The target is an AMP-binding protein from Vibrio, possibly a single domain of it: MAFCVDNIAKAPWKYWAQTSPFSIALKTSTEVLNWQQLSKRIDQYTHYLNDLGVTRGDVLTLVGKNQVETLLFYLASKQLGALAALTMEQPLDKLQGKLATLYRPDPTRFIWFSQECASTFSEHDIQKLKATLLSPPVV

The starting binder is a nanobody of 116 residues: EVKLVESGGGLVQPGGSLRLSCAASGSTIIILIMGWYRQTPGKQRDLVADIGYFGSTNYGDSVKGRFTISRDNTKNTVYLQMNSLKPEDTAVYYCYGSRNADSEYWGQGTQVTVSS

Co-folded model of the target and the binder:
Amino acid sequence: MAFCVDNIAKAPWKYWAQTSPFSIALKTSTEVLNWQQLSKRIDQYTHYLNDLGVTRGDVLTLVGKNQVETLLFYLASKQLGALAALTMEQPLDKLQGKLATLYRPDPTRFIWFSQECASTFSEHDIQKLKATLLSPPVV
Amino acid sequence: EVKLVESGGGLVQPGGSLRLSCAASGSTIIILIMGWYRQTPGKQRDLVADIGYFGSTNYGDSVKGRFTISRDNTKNTVYLQMNSLKPEDTAVYYCYGSRNADSEYWGQGTQVTVSS
């Protein structure tokens, strides 16, 4: 998935949503978003994370193959001053060890699994992690 | 903070049915595992049933086939349908929730009594 948003300002997607709202901003194998749509979804994700108490310095770990939600979580977390760590799918014991050491001194507080990746873990296995599970907000 | 609010307990005849509900409020945080434990005086709390956010279920051996757990994630609510109730099902039933390894939540308990 190609990342078309240029980070020349704090929130360039807001500028493009105002200036060229219907121009294509993001195209993937499964969806096409114009700037207005992309900006609105980033705001929805930011609001969701804010309601969960995500704040400056928190670590969010995004596990699995990149998809639109990965970008949305990444940009929303950045707006809140949080740190997004992208990592590949791996066995739970290795992931647990990685989560314990990634971004010291504060371990990850939040975790999201890509759709393909989520089906490979049971919730009782995920429960053993010390991170709060994220889910994409429903529109 | 997360608060678990139970409802649906009461007195019922043997062979009867009862439906417990438990709603989580106070936060939009996903509660990864929700379920029910029960306790009789002088004993530890025993698992009745639990259900994960993605739908996986566990049941205690004594309730398999009689109880059904379900969950509505849009309402953050877990339900326990209890059929074919027996006197040995009499207990205080506690709603349980777990966010992750470091966090768990308990309801205040609701009495279920199965008696003629």

Both chains are numbered sequentially, with no antibody numbering scheme. The site on the target centers on a helical stretch carrying Glu123, His124, Ile126, Gln127 and Lys128, and on the loop that follows, from Leu129 to Ser135. Helical residues Tyr48, Asp51, Leu52 and Ala118 complete it. All structures and binding effects described here come from computer prediction, with no measurement at the bench.

The nanobody's CDR1 lays aliphatic side chains against the site, with Ile29 on the target's Leu52. CDR2 hydrogen bonds to Glu123 and His124, while CDR3 meets Gln127 and follows the loop. Each mutant is made from the current lead and compared with it, beginning with the starting design.

L32D, in CDR1, gives a large predicted loss. The binder's Leu32 rests against the target's Glu123, Ile126 and Gln127, and with aspartate the complex can no longer be modelled reliably. A likely reason is that the mutation removes nonpolar surface and puts a negative charge beside a glutamate.

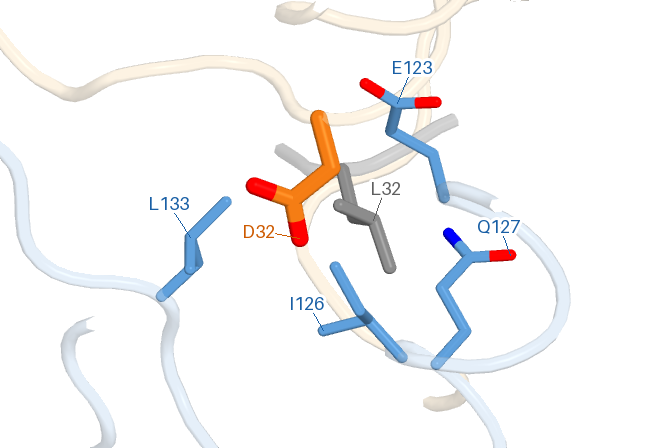
L32D is shown with the target's Glu123, Ile126, Gln127 and Leu133 in blue, the old side chain in gray and the new one in orange. Here and below, any dashes link polar atoms that lie close in one sampled model; some don't hold up in repeat predictions, and the text doesn't count them.

D50L/G52Y, in CDR2, is computed to be strongly unfavorable. The binder's Asp50 hydrogen bonds to the target's His124, and Gly52 just grazes Glu123. Leucine cannot make that bond, and tyrosine adds a ring where there was no side chain. The mutant has no dependable placement, and either mutation could be responsible.

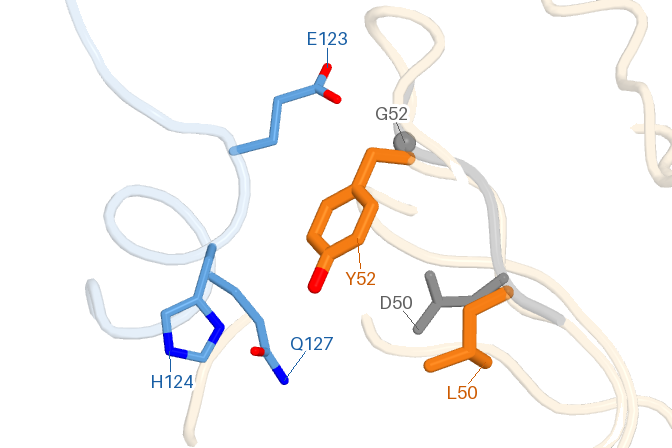
G52Y and D50L appear with the target's Glu123, His124 and Gln127.

F54M/R99N leaves predicted binding about the same, so the lead stays. In CDR2, Met54 keeps the backbone hydrogen bond and packing that Phe54 has with the target's Glu123, but gives up Leu133. In CDR3, Arg99 lies against the target's Thr132, whereas Asn99 only brushes Gln127 and Ala131. The binder's Ile30 also loses contact with Leu134, and its Tyr96 loses a hydrogen bond to Gln127. These contacts may be dispensable, though the two mutations could also offset each other.

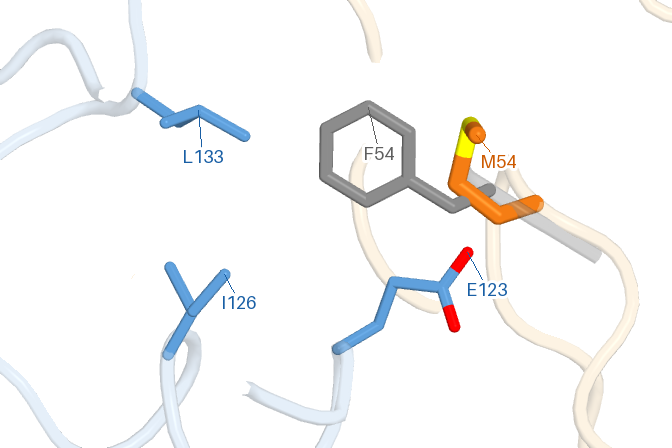
F54M is drawn beside the target's Glu123, Ile126 and Leu133.

With L32F/F54L, the nanobody is predicted to bind far more weakly, and its position becomes uncertain. Both original residues lie against the target's Glu123, with Leu32 also reaching Ile126 and Gln127, and Phe54 reaching Leu133. The exchange preserves overall composition, which suggests that it matters where the bulk sits.

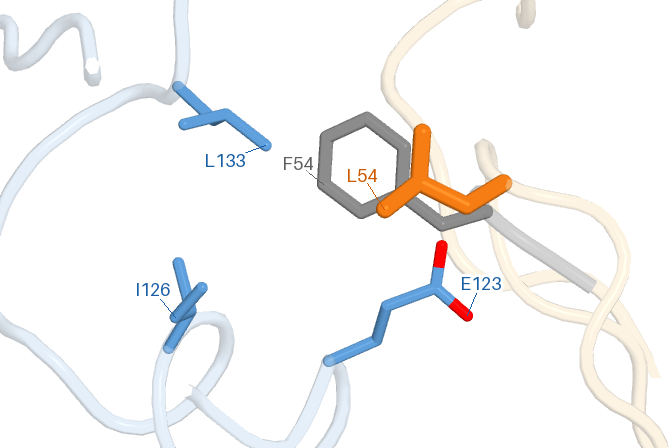
F54L is seen with the target's Glu123, Ile126 and Leu133.

G52N produces a large predicted loss, with no trustworthy model of the complex. The binder's Gly52 makes only a glancing contact with the target's Glu123, yet even a modest polar side chain is poorly tolerated. Space may be tight here, or CDR2 may need a backbone conformation that glycine adopts easily.

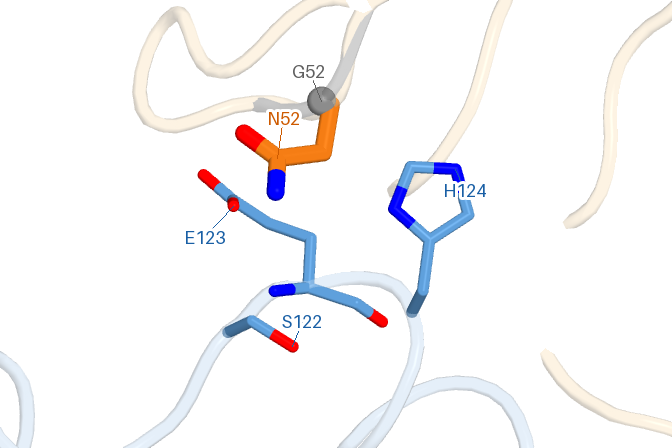
G52N is laid onto the earlier design's pose, near the target's Ser122, Glu123 and His124.

S56G is computed to be roughly neutral and is not kept. The binder's Ser56, in CDR2, hydrogen bonds to the target's Glu123, while glycine scarcely reaches it. That bond seems to add little, perhaps because neighboring backbone groups also hold the glutamate.

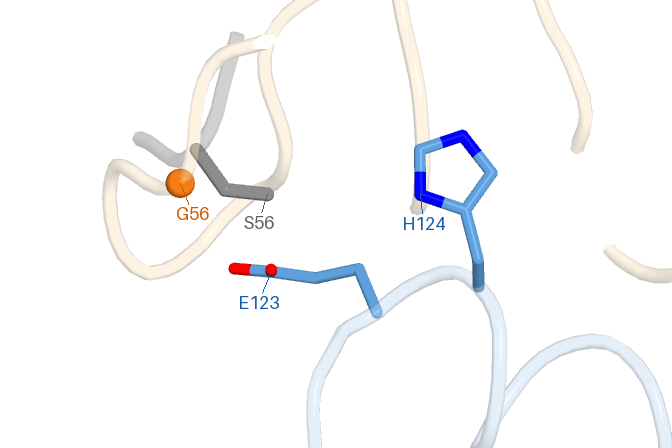
S56G is shown with the target's Glu123 and His124.

F54Y/A101H is predicted to bind more weakly. Tyrosine adds a hydroxyl to the ring that meets the target's Glu123 and Leu133. Histidine enlarges CDR3's Ala101, which touches the target's Lys128 and forms backbone-to-backbone hydrogen bonds with Gln127 and Leu129. Either could disturb a close fit, but the mutant's placement is too uncertain to tell.

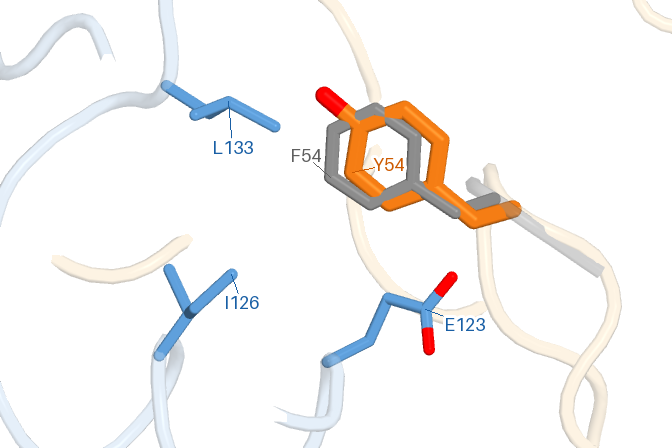
F54Y appears beside the target's Glu123, Ile126 and Leu133.

I33F, in CDR1, is computed to be unfavorable. The binder's Ile33 nestles against the target's Glu123, His124 and Gln127, and no convincing arrangement emerges with phenylalanine. A broad ring probably fits this face of the helix less well than a compact, branched side chain.

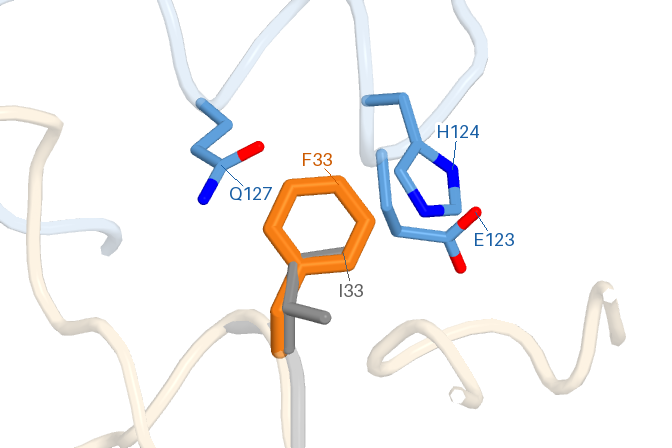
I33F is overlaid on the earlier design's pose, with the target's Glu123, His124 and Gln127.

For I30S/I33F, the predicted loss is large and the binding geometry is again unresolved. In CDR1, Ile30 contacts the target's Leu133, Leu134 and Ser135, and serine offers those leucines little nonpolar surface. Since I33F alone fares less badly, I30S probably adds a cost of its own.

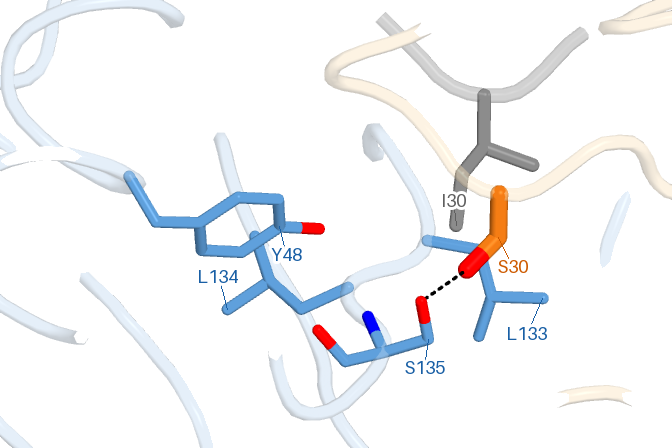
I30S is drawn with the target's Tyr48, Leu133, Leu134 and Ser135.

L32F alone is computed to be strongly unfavorable. Leucine's fit against the target's Glu123, Ile126 and Gln127 gives way to a complex that cannot be placed with confidence. This mutation is enough to account for the L32F/F54L result, so the effect of F54L remains unknown. Together with L32D, it suggests that position 32 needs the right shape as well as nonpolar character.

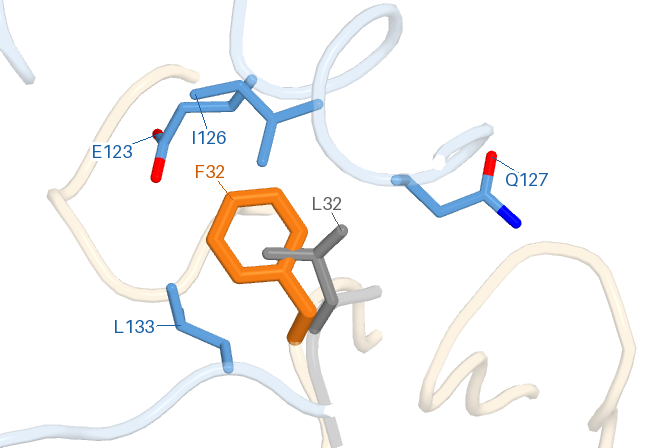
L32F is seen among the target's Glu123, Ile126, Gln127 and Leu133.

N58R/S98G brings a predicted gain and becomes the current lead. In CDR2, Asn58 hydrogen bonds to the target's His124, and the longer Arg58 both bonds to it and lies against it. In CDR3, Gly98 gives up serine's hydrogen bond and most of its contact with Gln127. Elsewhere, the binder's Ser56 gains a backbone hydrogen bond to Glu123, and Ala101 picks up contact with Lys130. Better coverage of His124 or a more flexible CDR3 could be helping, but neither mutation is tested alone.

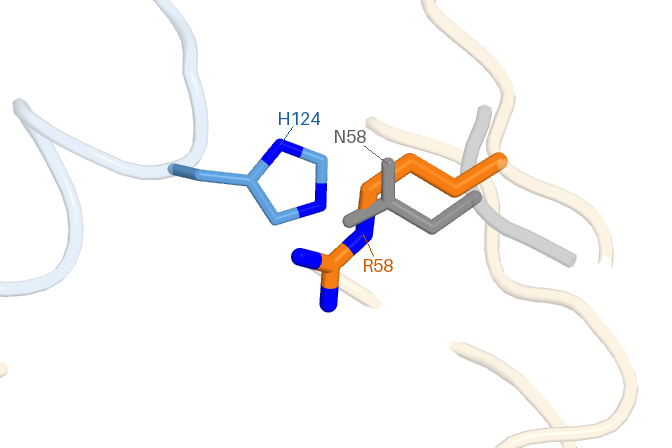
N58R is shown with the target's His124.

On this new background, L32F is again predicted to bind far more weakly. Leu32 still sits against the target's Glu123, Ile126 and Gln127, and the phenylalanine mutant has no reliable model. The mutations at 58 and 98 apparently make no room for a ring here.

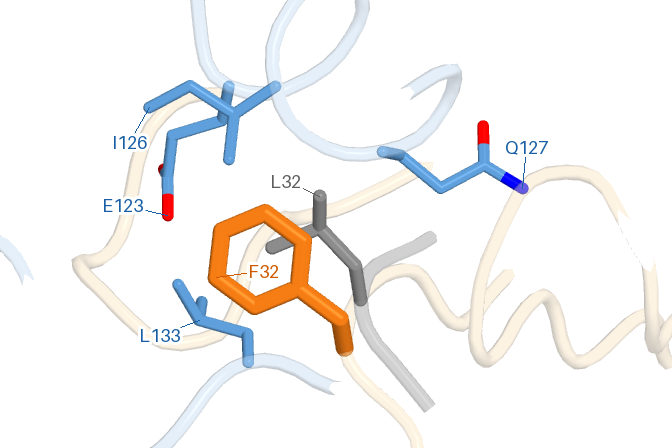
L32F appears on the new background with the target's Glu123, Ile126, Gln127 and Leu133.

G52Y by itself gives a large predicted loss. Glycine's faint contact with the target's Glu123 is replaced by an uncertain binding arrangement, as with asparagine. Both results fit a need for glycine at this position. They also mean that the D50L/G52Y result cannot tell us how much the binder's Asp50 matters.

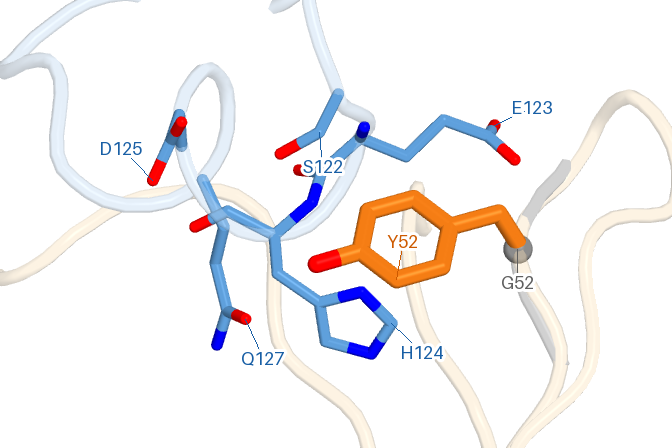
G52Y is laid onto the earlier design's pose, near the target's Ser122, Glu123, His124, Asp125 and Gln127.

I33S is computed to be highly unfavorable. Serine forms a hydrogen bond to the target's Gln127, but loses isoleucine's packing against Glu123, His124 and Gln127. The binder's Asp50 also stops packing against His124, and a backbone hydrogen bond to Glu123 shifts from Ser56 to Gly55. The new polar contact seems a poor trade for the lost surface. With phenylalanine also unfavorable, a medium-sized aliphatic residue appears to suit position 33.

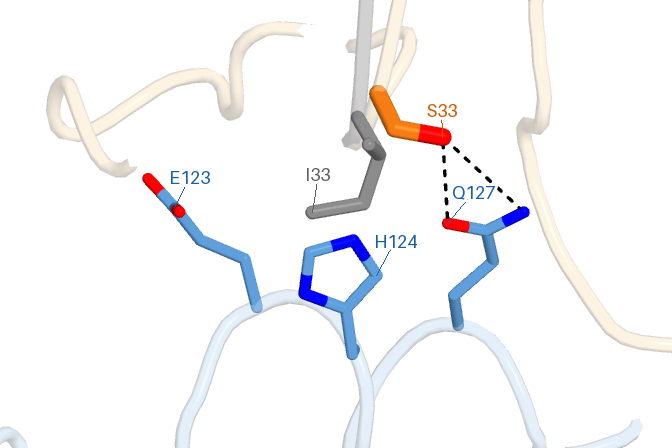
I33S is drawn with the target's Glu123, His124 and Gln127.

I30V is predicted to bind more tightly and is carried forward. In the lead it is made from, Ile30 only skims the target's Tyr48, Leu133 and Ser135, whereas valine settles against Leu133. The binder's Tyr53 gains a hydrogen bond to Ser135, and Gly55 gains a backbone bond to Glu123. Removing one carbon may let the loops sit closer while preserving the nonpolar character that serine lacks.

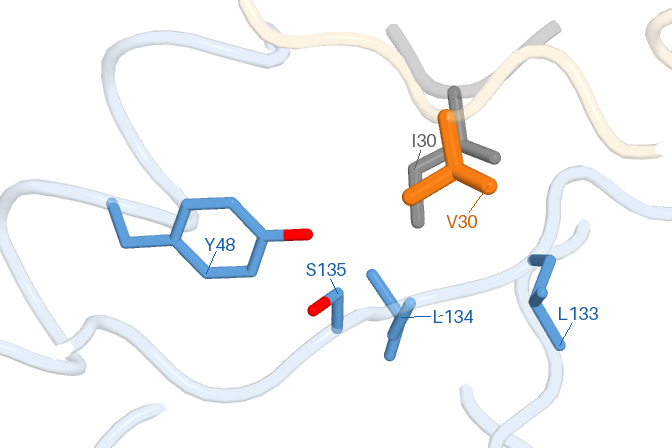
I30V is seen with the target's Tyr48, Leu133, Leu134 and Ser135.

Y53F, in CDR2, is computed to be favorable and joins the lead. Phe53 keeps tyrosine's backbone hydrogen bond to the target's Glu123 and still lies against Ser135, but loses the hydrogen bond to Ser135 and the contact with Leu133. The contacts do not explain the gain. One possibility is that the hydroxyl costs more to strip of water than its bond repays.

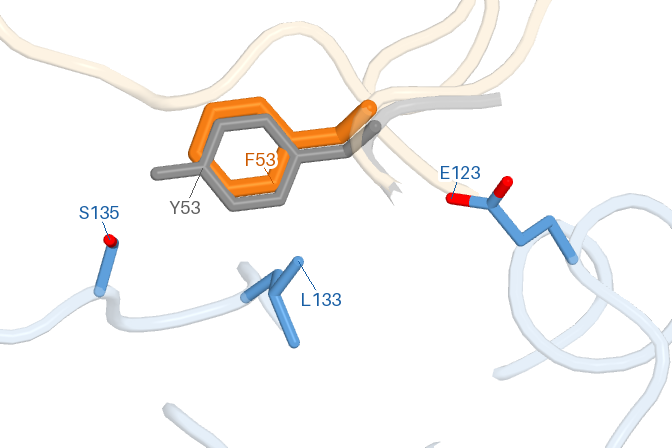
Y53F is shown with the target's Glu123, Leu133 and Ser135.

The best design overall is I30V/Y53F/N58R/S98G, a large predicted gain over the start, although its interface is modelled with only moderate confidence: EVKLVESGGGLVQPGGSLRLSCAASGSTIVILIMGWYRQTPGKQRDLVADIGFFGSTRYGDSVKGRFTISRDNTKNTVYLQMNSLKPEDTAVYYCYGGRNADSEYWGQGTQVTVSS

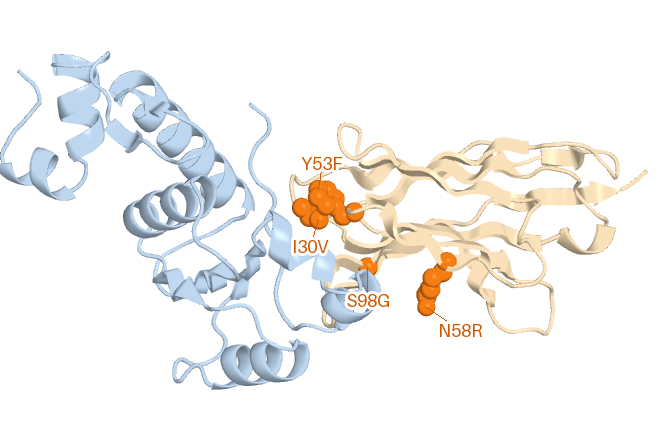
The whole final complex is shown with the target in pale blue, the binder in pale orange and the side chains that differ from the start as orange spheres.

For this target, the predictions favor close-fitting aliphatic side chains in CDR1: Leu32 and Ile33 against the helix bearing Glu123 and Gln127, and Val30 against Leu133. In CDR2 they favor glycine at 52 and phenylalanine at 53, with the backbone from 53 to 56 hydrogen bonding to the target's Glu123. The binder's Asp50 and Arg58 hold His124, with Arg58 supported only in combination with Gly98. Phe54 covers the target's Ala118, Glu123 and Leu133, and in CDR3 Ala101 pairs with the backbone of Gln127 and Leu129, though neither position is tested alone.

The predictions argue against aromatic rings at binder positions 32 and 33, aspartate at 32, serine at 33 and probably at 30, and added bulk at 52. Side-chain hydrogen bonds at 53, 56 and 98 appear expendable, so the models favor preserving a snug fit over adding polar contacts.